# Antibody variants against the enamine deaminase RidA

The target was the enamine deaminase RidA from Actinomycetes.

Target sequence: MSTQMPEGRISSGGPWEDRYGYARAVVAGPHVLVSGCTATVGGEVQHVGDAYQQTLTAFSIALDAVEKAGTTRADVVRTRLYVVNAGDFDAVGKAHGEIFGDVRPVCTSVQVAGLVDERMLVEVEVEAYRPVERGSDED

Starting antibody Fv, numbered sequentially along each chain: VH: QVQLVQSGAEVKKPGASVKVSCKAFGYLFILYYIHWVRQAPGQGLEWVGWIVLMDGDTNYAQKFQGRVTMTRDTSISTAYMELSRLRSDDTAVYYCARSSPVFMDFNIWGQGTMVTVSS VL: DIQMTQSPSSVSASVGDRVTIACRASESVSNYLNWYQQRPGKAPQLLIYAAKKLQSGVPSRFSGSGSGTDFTLTINSLQPEDFATYYCQQVYDPPFTFGGGTKLEIK

Here is the predicted structure of the unmutated complex.
Amino acid sequence: MSTQMPEGRISSGGPWEDRYGYARAVVAGPHVLVSGCTATVGGEVQHVGDAYQQTLTAFSIALDAVEKAGTTRADVVRTRLYVVNAGDFDAVGKAHGEIFGDVRPVCTSVQVAGLVDERMLVEVEVEAYRPVERGSDED
Amino acid sequence: QVQLVQSGAEVKKPGASVKVSCKAFGYLFILYYIHWVRQAPGQGLEWVGWIVLMDGDTNYAQKFQGRVTMTRDTSISTAYMELSRLRSDDTAVYYCARSSPVFMDFNIWGQGTMVTVSS
Amino acid sequence: DIQMTQSPSSVSASVGDRVTIACRASESVSNYLNWYQQRPGKAPQLLIYAAKKLQSGVPSRFSGSGSGTDFTLTINSLQPEDFATYYCQQVYDPPFTFGGGTKLEIK
């Protein structure tokens, strides 16, 4: 009962959402927008030093939010990848391809100066678009 | 259609082994955990263990340690639970259930597999 | 192992009633507590996760409260389809133990 969010918001239960005023995901009409995810579970960065595994983990967190927002991985239309070390682009891209190779979202991958914790090698964003046809009915 | 579909009912004698399968549909299998939960007739729910589908790492309740093996075949999106040295008190419905890595919310359940152990 | 104690073991109630079901952990599980509904002959279905979060597709008449050791599932306006057995489960520390269940009978 401690958190009251506007309708269409998904919480991941992290303490920073309340403190800094953001949600894990937002449903805005047909759009599902997911906040940046890193490979952080229970406040602990996972797979330190492994950008491939961090990308898989970060996307698993993002895609869990997509499901809780009422859609699926198949409806992901855009991904963004923020990569700290240029040498990690291939590993990050490989993980992305394993997750989305059959979905084919548009994708931006860029090198950044750093993320909020030095153990974080990649942060990911996901946007899904909910098709009206699958949810359509008489009215 | 996100779902888990389990293999059919089994009748076994004491001392035998059983292997139950759990096939995933409609989502990317490797990104989640699979848990196994059993329910003896007329009884409550009992957690057996998990498998992390990404790397195959497992965790078993102490009660089943040494008798249970959980595996997966990622090429066919299928998890397995094998229980050996069966006894009559292993008679139960065995469920597989998916959880997210964040919440351990068992949000998708298979239909259950009845395993009957009788002499 | 963390023991989960559920009460009452059964309850009889009428359509429209408010029903509460309690779940107590033998040690703190923070907010790592799930609630399930199981209809006869069916697999359990998730109602509530993280103590208070409503699973997608679950009617808003279901709510969860509590943290630490003491948790409550509330059904605010009982409907005929709510006849079932309800389980809590801690997911703080393996083994992920369940409560003994509460059978809800509709008068």

All structures and binding outcomes here were computed predictions, not laboratory measurements.

## 1. Heavy Arg98→Tyr

Heavy Arg98, in CDR-H3, formed a salt bridge with target Glu67. For Arg98→Tyr, the model expected binding to fall sharply, so the starting design remained the running best. The variant could not be placed reliably on the target, probably because neutral tyrosine could not replace the charge pairing.

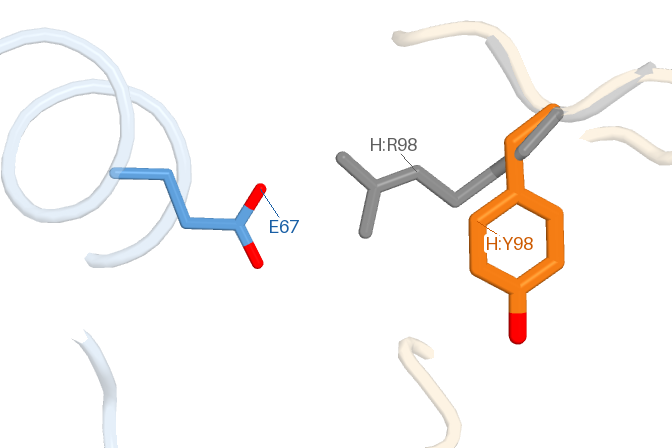
Heavy Arg98→Tyr overlaid on the earlier pose near target Glu67, with the old side chain gray, the new one orange and the target blue. The close-ups each come from a single predicted structure, whose polar contacts are dashed; the description keeps to bonds found in a majority of the models.

## 2. Heavy Leu28→Ile

Heavy Leu28, in CDR-H1, rested against target Arg73 and Ile99. In the Leu28→Ile variant, predicted binding was stronger than in the running best, and the mutation was kept. Isoleucine touched the same residues, while heavy Ser100 gained a hydrogen bond to target Asp64. Branching nearer the backbone may have improved the nonpolar fit.

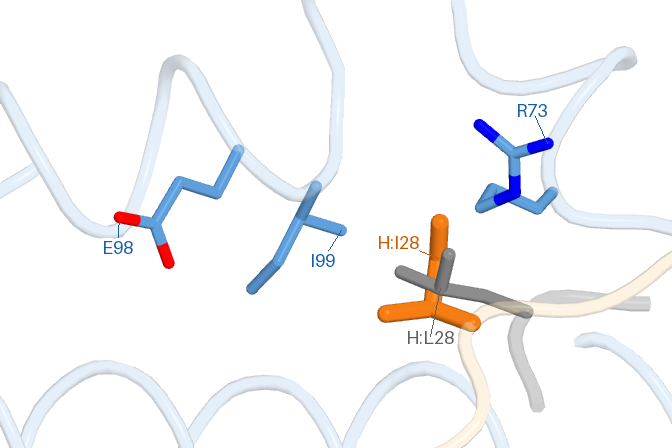
Heavy Leu28→Ile with target Arg73, Glu98 and Ile99.

## 3. Heavy Phe103→Asn + light Tyr49→Thr

Heavy Phe103, in CDR-H3, lay against target Ser12 and Lys68, and light Tyr49, in the framework, touched the same lysine. With both mutations made, the running best was predicted to remain by far the better binder. No dependable pose emerged. Aromatic rings can cradle the hydrocarbon stem of lysine, which these small polar residues probably could not.

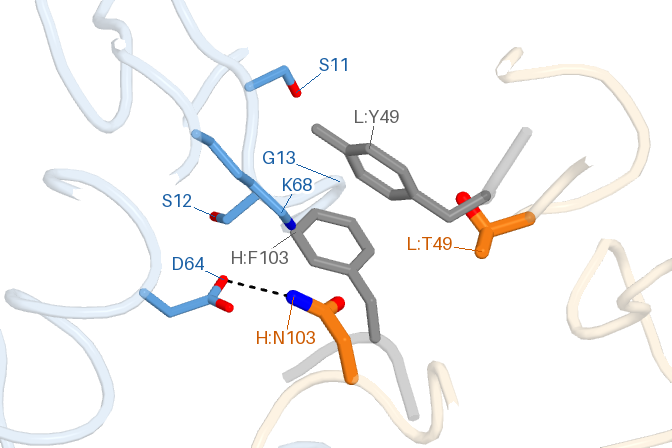
Heavy Phe103→Asn + light Tyr49→Thr with target Ser12, Asp64 and Lys68.

## 4. Heavy Phe103→Asn + light Tyr49→Phe

This variant changed the same neighbors of target Lys68, but put phenylalanine at light position 49. The model expected binding to fall, and neither mutation was kept. Heavy Asn103 hydrogen-bonded to target Asp64, and light Phe49 still touched target Lys68. The milder loss than in variant 3 suggested that a ring mattered at light position 49. The remaining deficit could have come from either mutation.

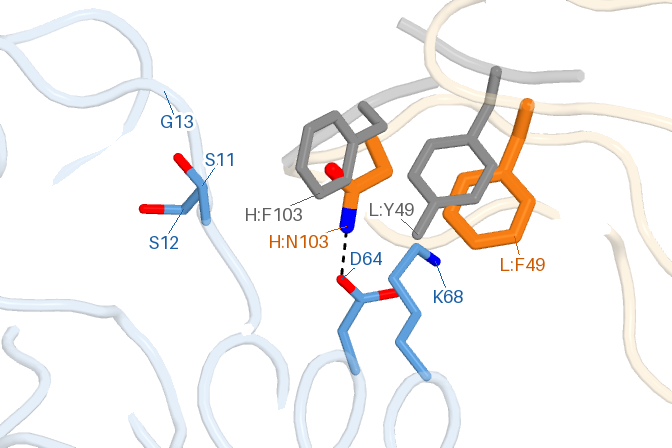
Heavy Phe103→Asn + light Tyr49→Phe with target Ser12, Asp64 and Lys68.

## 5. Heavy Ile28→Thr

Heavy Ile28 contacted target Arg73 and Ile99. In the Ile28→Thr variant, modelled binding was much weaker than in the running best, so isoleucine stayed. The complex had no convincing arrangement. Threonine branches like isoleucine but is smaller and polar, suggesting that this site needed nonpolar bulk as well as shape.

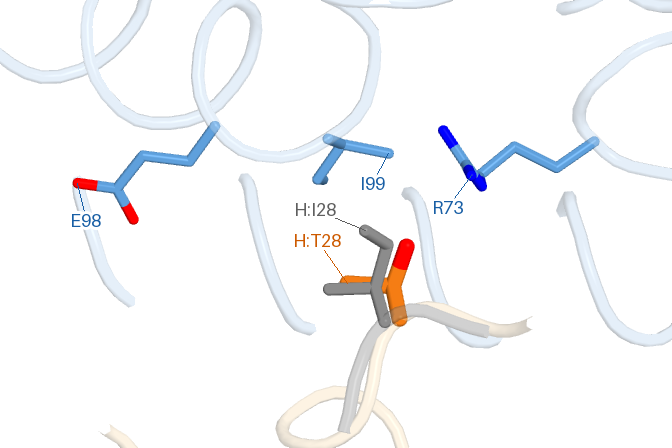
Heavy Ile28→Thr overlaid on the earlier pose, with target Arg73, Glu98 and Ile99.

## 6. Light Ser56→Asp

Light Ser56, in CDR-L2, had no consistent contact with the target. Against Ser56→Asp, the running best was predicted to bind far better, and serine was retained. The variant's placement was uncertain, and the contacts did not explain the loss. Repulsion between the added negative charge and this acidic target was one possibility.

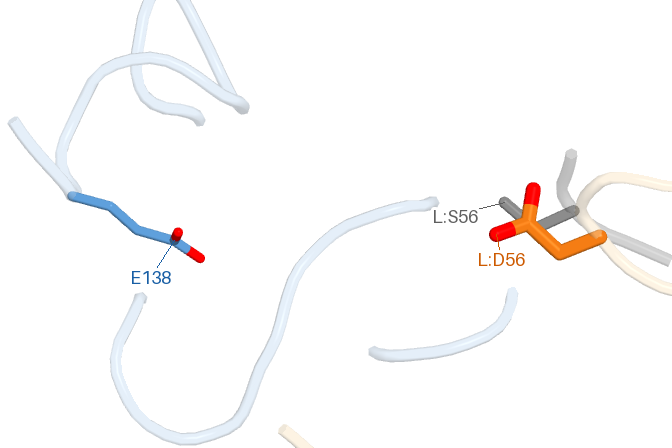
Light Ser56→Asp with target Glu138.

## 7. Heavy Val102→Trp

Heavy Val102, in CDR-H3, sat against Ile61 on a target helix. For Val102→Trp, the model expected binding to drop steeply, and the mutation was discarded. No reliable complex was found. The large indole ring probably could not fit the space that valine filled.

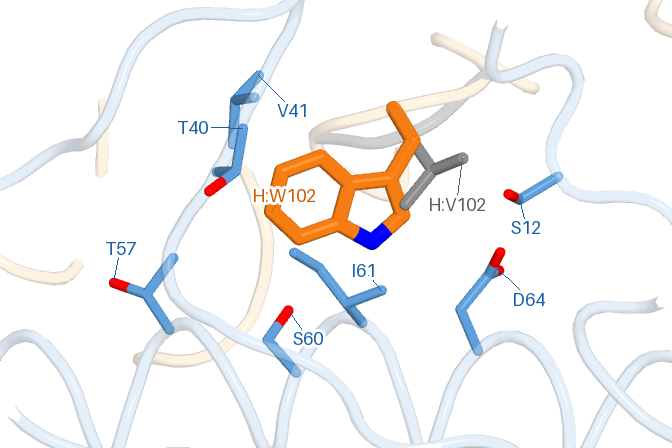
Heavy Val102→Trp overlaid on the earlier pose, with target Val41, Ile61 and Asp64 among the residues drawn.

## 8. Heavy Tyr32→His + heavy Ser100→His

Heavy Tyr32, in CDR-H1, hydrogen-bonded to target Glu67, while heavy Ser100, in CDR-H3, touched and hydrogen-bonded to target Asp64. In the double variant, computed binding was far weaker than in the running best, which stood. The model could not settle on a pose. Histidine may have been too short to replace tyrosine or too bulky to replace serine, but these effects were not separated.

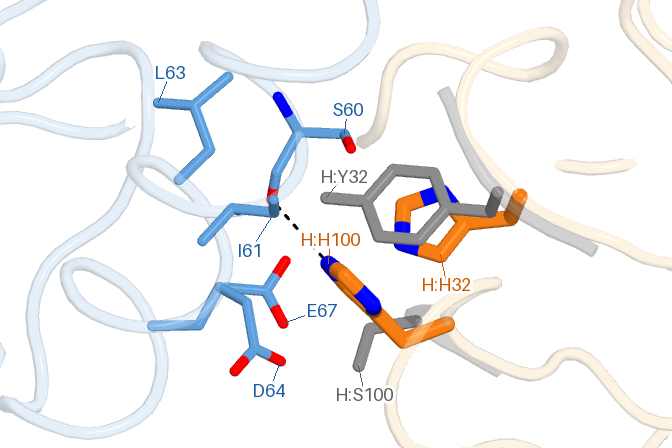
Heavy Tyr32→His + heavy Ser100→His with target Ser60, Asp64 and Glu67.

## 9. Heavy Arg98→Glu + heavy Val102→Tyr

Heavy Arg98 paired with target Glu67, and heavy Val102 touched target Ile61. With both replaced, the running best was expected to remain much the stronger binder. The variant lacked a trustworthy pose. Glutamate would face a like charge, and tyrosine might crowd the helix. Either explanation fitted variants 1 and 7, though neither was isolated here.

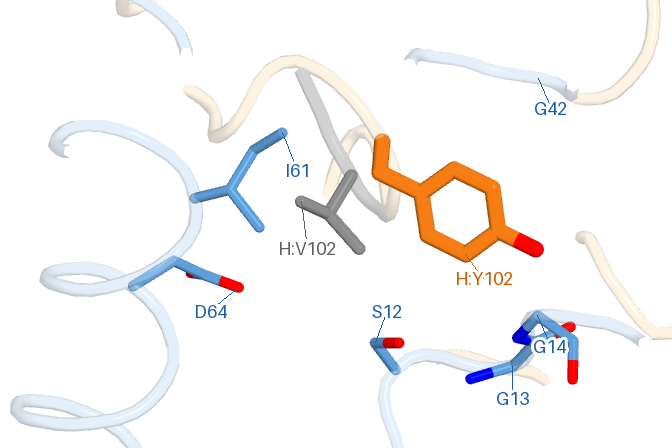
Heavy Val102→Tyr overlaid on the earlier pose, with target Ser12, Ile61 and Asp64.

## 10. Heavy Pro101→Ile

Heavy Pro101, in CDR-H3, touched Val41 in a target loop. For Pro101→Ile, the model expected binding to rise greatly, and the variant became the running best. Isoleucine reached both target Val41 and Ile61, probably burying more nonpolar surface between loop and helix. Elsewhere, heavy Ile30 gained contact with target Leu56. Heavy Ser100 lost its hydrogen bond to target Asp64, so that bond appeared dispensable.

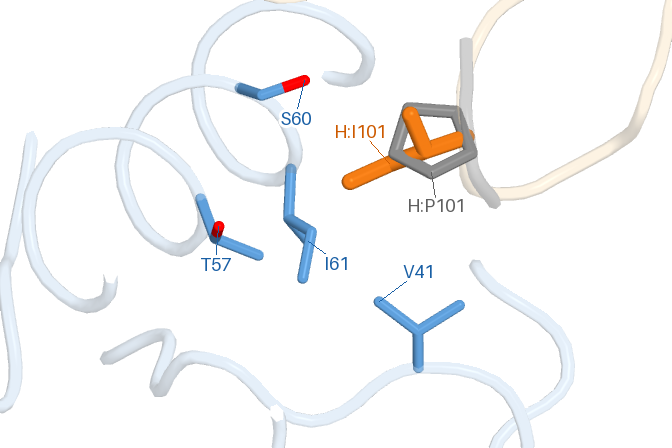
Heavy Pro101→Ile with target Val41, Thr57, Ser60 and Ile61.

## 11. Light Lys53→Asn

Light Lys53, in CDR-L2, only grazed target Ser11 in the running best. In the Lys53→Asn variant, predicted binding was about as strong as before, and lysine stayed. Asparagine made no lasting contact, suggesting that the original one contributed little.

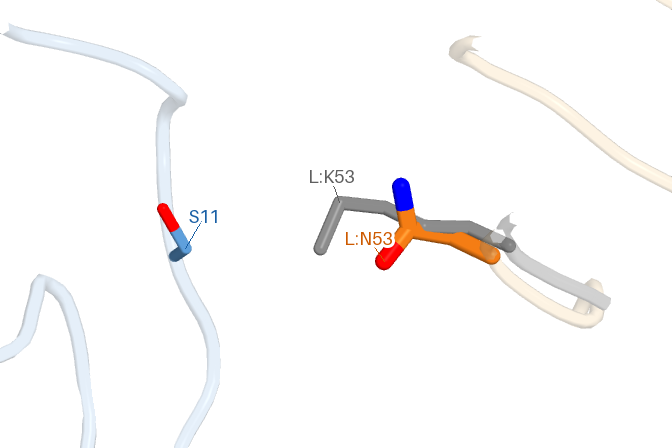
Light Lys53→Asn with target Ser11.

## 12. Light Lys52→Asn + light Lys53→Asn

Light Lys52 and Lys53 brushed target Met1 and Ser11, respectively. With both mutated, the variant was predicted to roughly match the running best and was not adopted. Neither asparagine engaged the target steadily. Heavy Ile30 also lost contact with target Leu56, as did heavy Met54 with target Thr57, apparently at little cost.

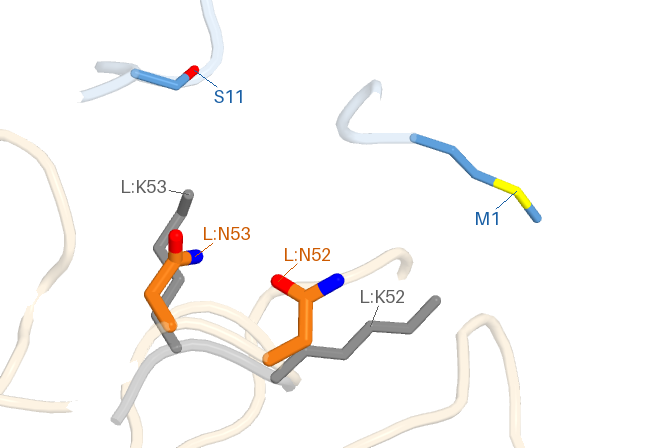
Light Lys52→Asn + light Lys53→Asn with target Met1 and Ser11.

## 13. Heavy Leu53→Pro

Heavy Leu53, in CDR-H2, had no regular partner on the target. For Leu53→Pro, the model expected binding to hold, leaving the running best unchanged. Proline found no partner either, and heavy Met54 lost contact with target His47 and Thr57. The loop seemed to tolerate proline's constrained backbone.

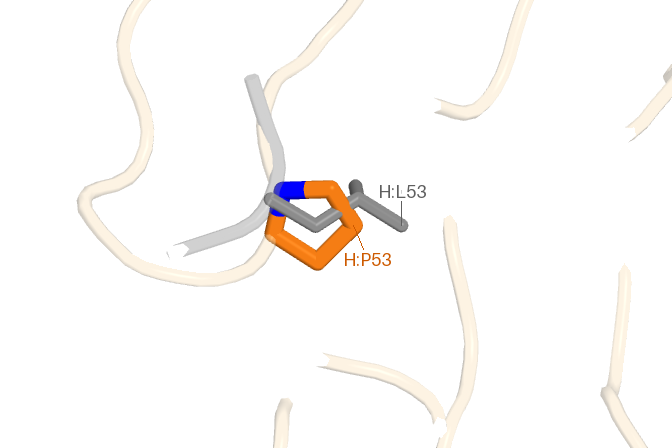
Heavy Leu53→Pro, with no target residue close enough to draw.

## 14. Light Lys52→Asn

Light Lys52, in CDR-L2, made only glancing contact with target Met1. In the Lys52→Asn variant, modelled binding was about equal to that of the running best, which was retained. Asparagine had no stable contact, and heavy Ile30 again lost touch with target Leu56. As in variants 11 and 12, these lysines appeared peripheral.

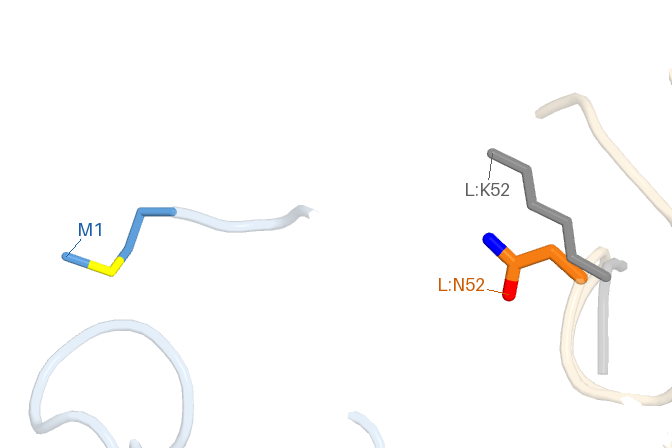
Light Lys52→Asn with target Met1.

## 15. Heavy Val52→Asn + heavy Leu53→Pro

Neither heavy Val52 nor heavy Leu53, both in CDR-H2, consistently touched the target. With both mutations made, the variant was predicted to outperform the running best, and the pair was kept. The new residues also lacked steady contacts, so direct interactions did not explain the gain. Since proline alone had changed little, asparagine seemed necessary, perhaps shaping the loop by itself or together with proline.

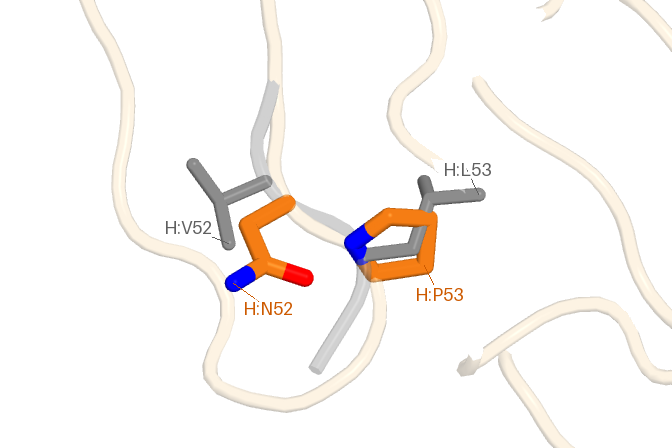
Heavy Val52→Asn + heavy Leu53→Pro, with no target residue close enough to draw.

## What the target wanted from a binder

The overall best design carried heavy Leu28→Ile + Val52→Asn + Leu53→Pro + Pro101→Ile. It had a confidently modelled interface and was predicted to bind far better than the start.

Final sequence: VH: QVQLVQSGAEVKKPGASVKVSCKAFGYIFILYYIHWVRQAPGQGLEWVGWINPMDGDTNYAQKFQGRVTMTRDTSISTAYMELSRLRSDDTAVYYCARSSIVFMDFNIWGQGTMVTVSS VL: DIQMTQSPSSVSASVGDRVTIACRASESVSNYLNWYQQRPGKAPQLLIYAAKKLQSGVPSRFSGSGSGTDFTLTINSLQPEDFATYYCQQVYDPPFTFGGGTKLEIK

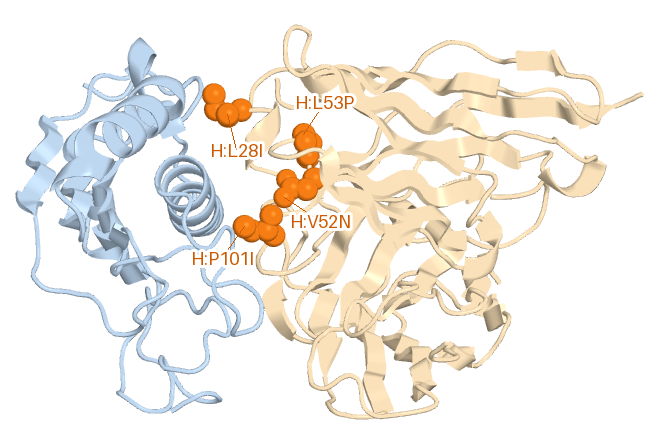
The final complex, with the target pale blue, the binder pale orange and the changed side chains as orange spheres.

The predictions favored a mainly heavy-chain interface with medium-sized nonpolar side chains against the target's helices. Heavy Ile101, the source of the largest predicted gain, spanned target Val41 and Ile61, with compact heavy Val102 beside it. Heavy Ile28 met target Arg73, while heavy Ile30, Leu31 and Met54, none of them varied, gathered around target Leu56.

They also favored complementary partners for the target's charges. Target Glu67 took a positive charge from heavy Arg98 and a hydrogen bond from heavy Tyr32. Target Lys68 paired with heavy Asp105 and lay against the rings of heavy Phe103 and light Tyr49. Away from direct contact, heavy Asn52 with Pro53 was preferred.

The predictions argued against removing the charge at heavy 98, a small polar residue at heavy 28, a bulky ring at heavy 102 and aspartate at light 56. They likewise disfavored paired histidines at heavy 32 and 100, and stripping the aromatic rings from around target Lys68.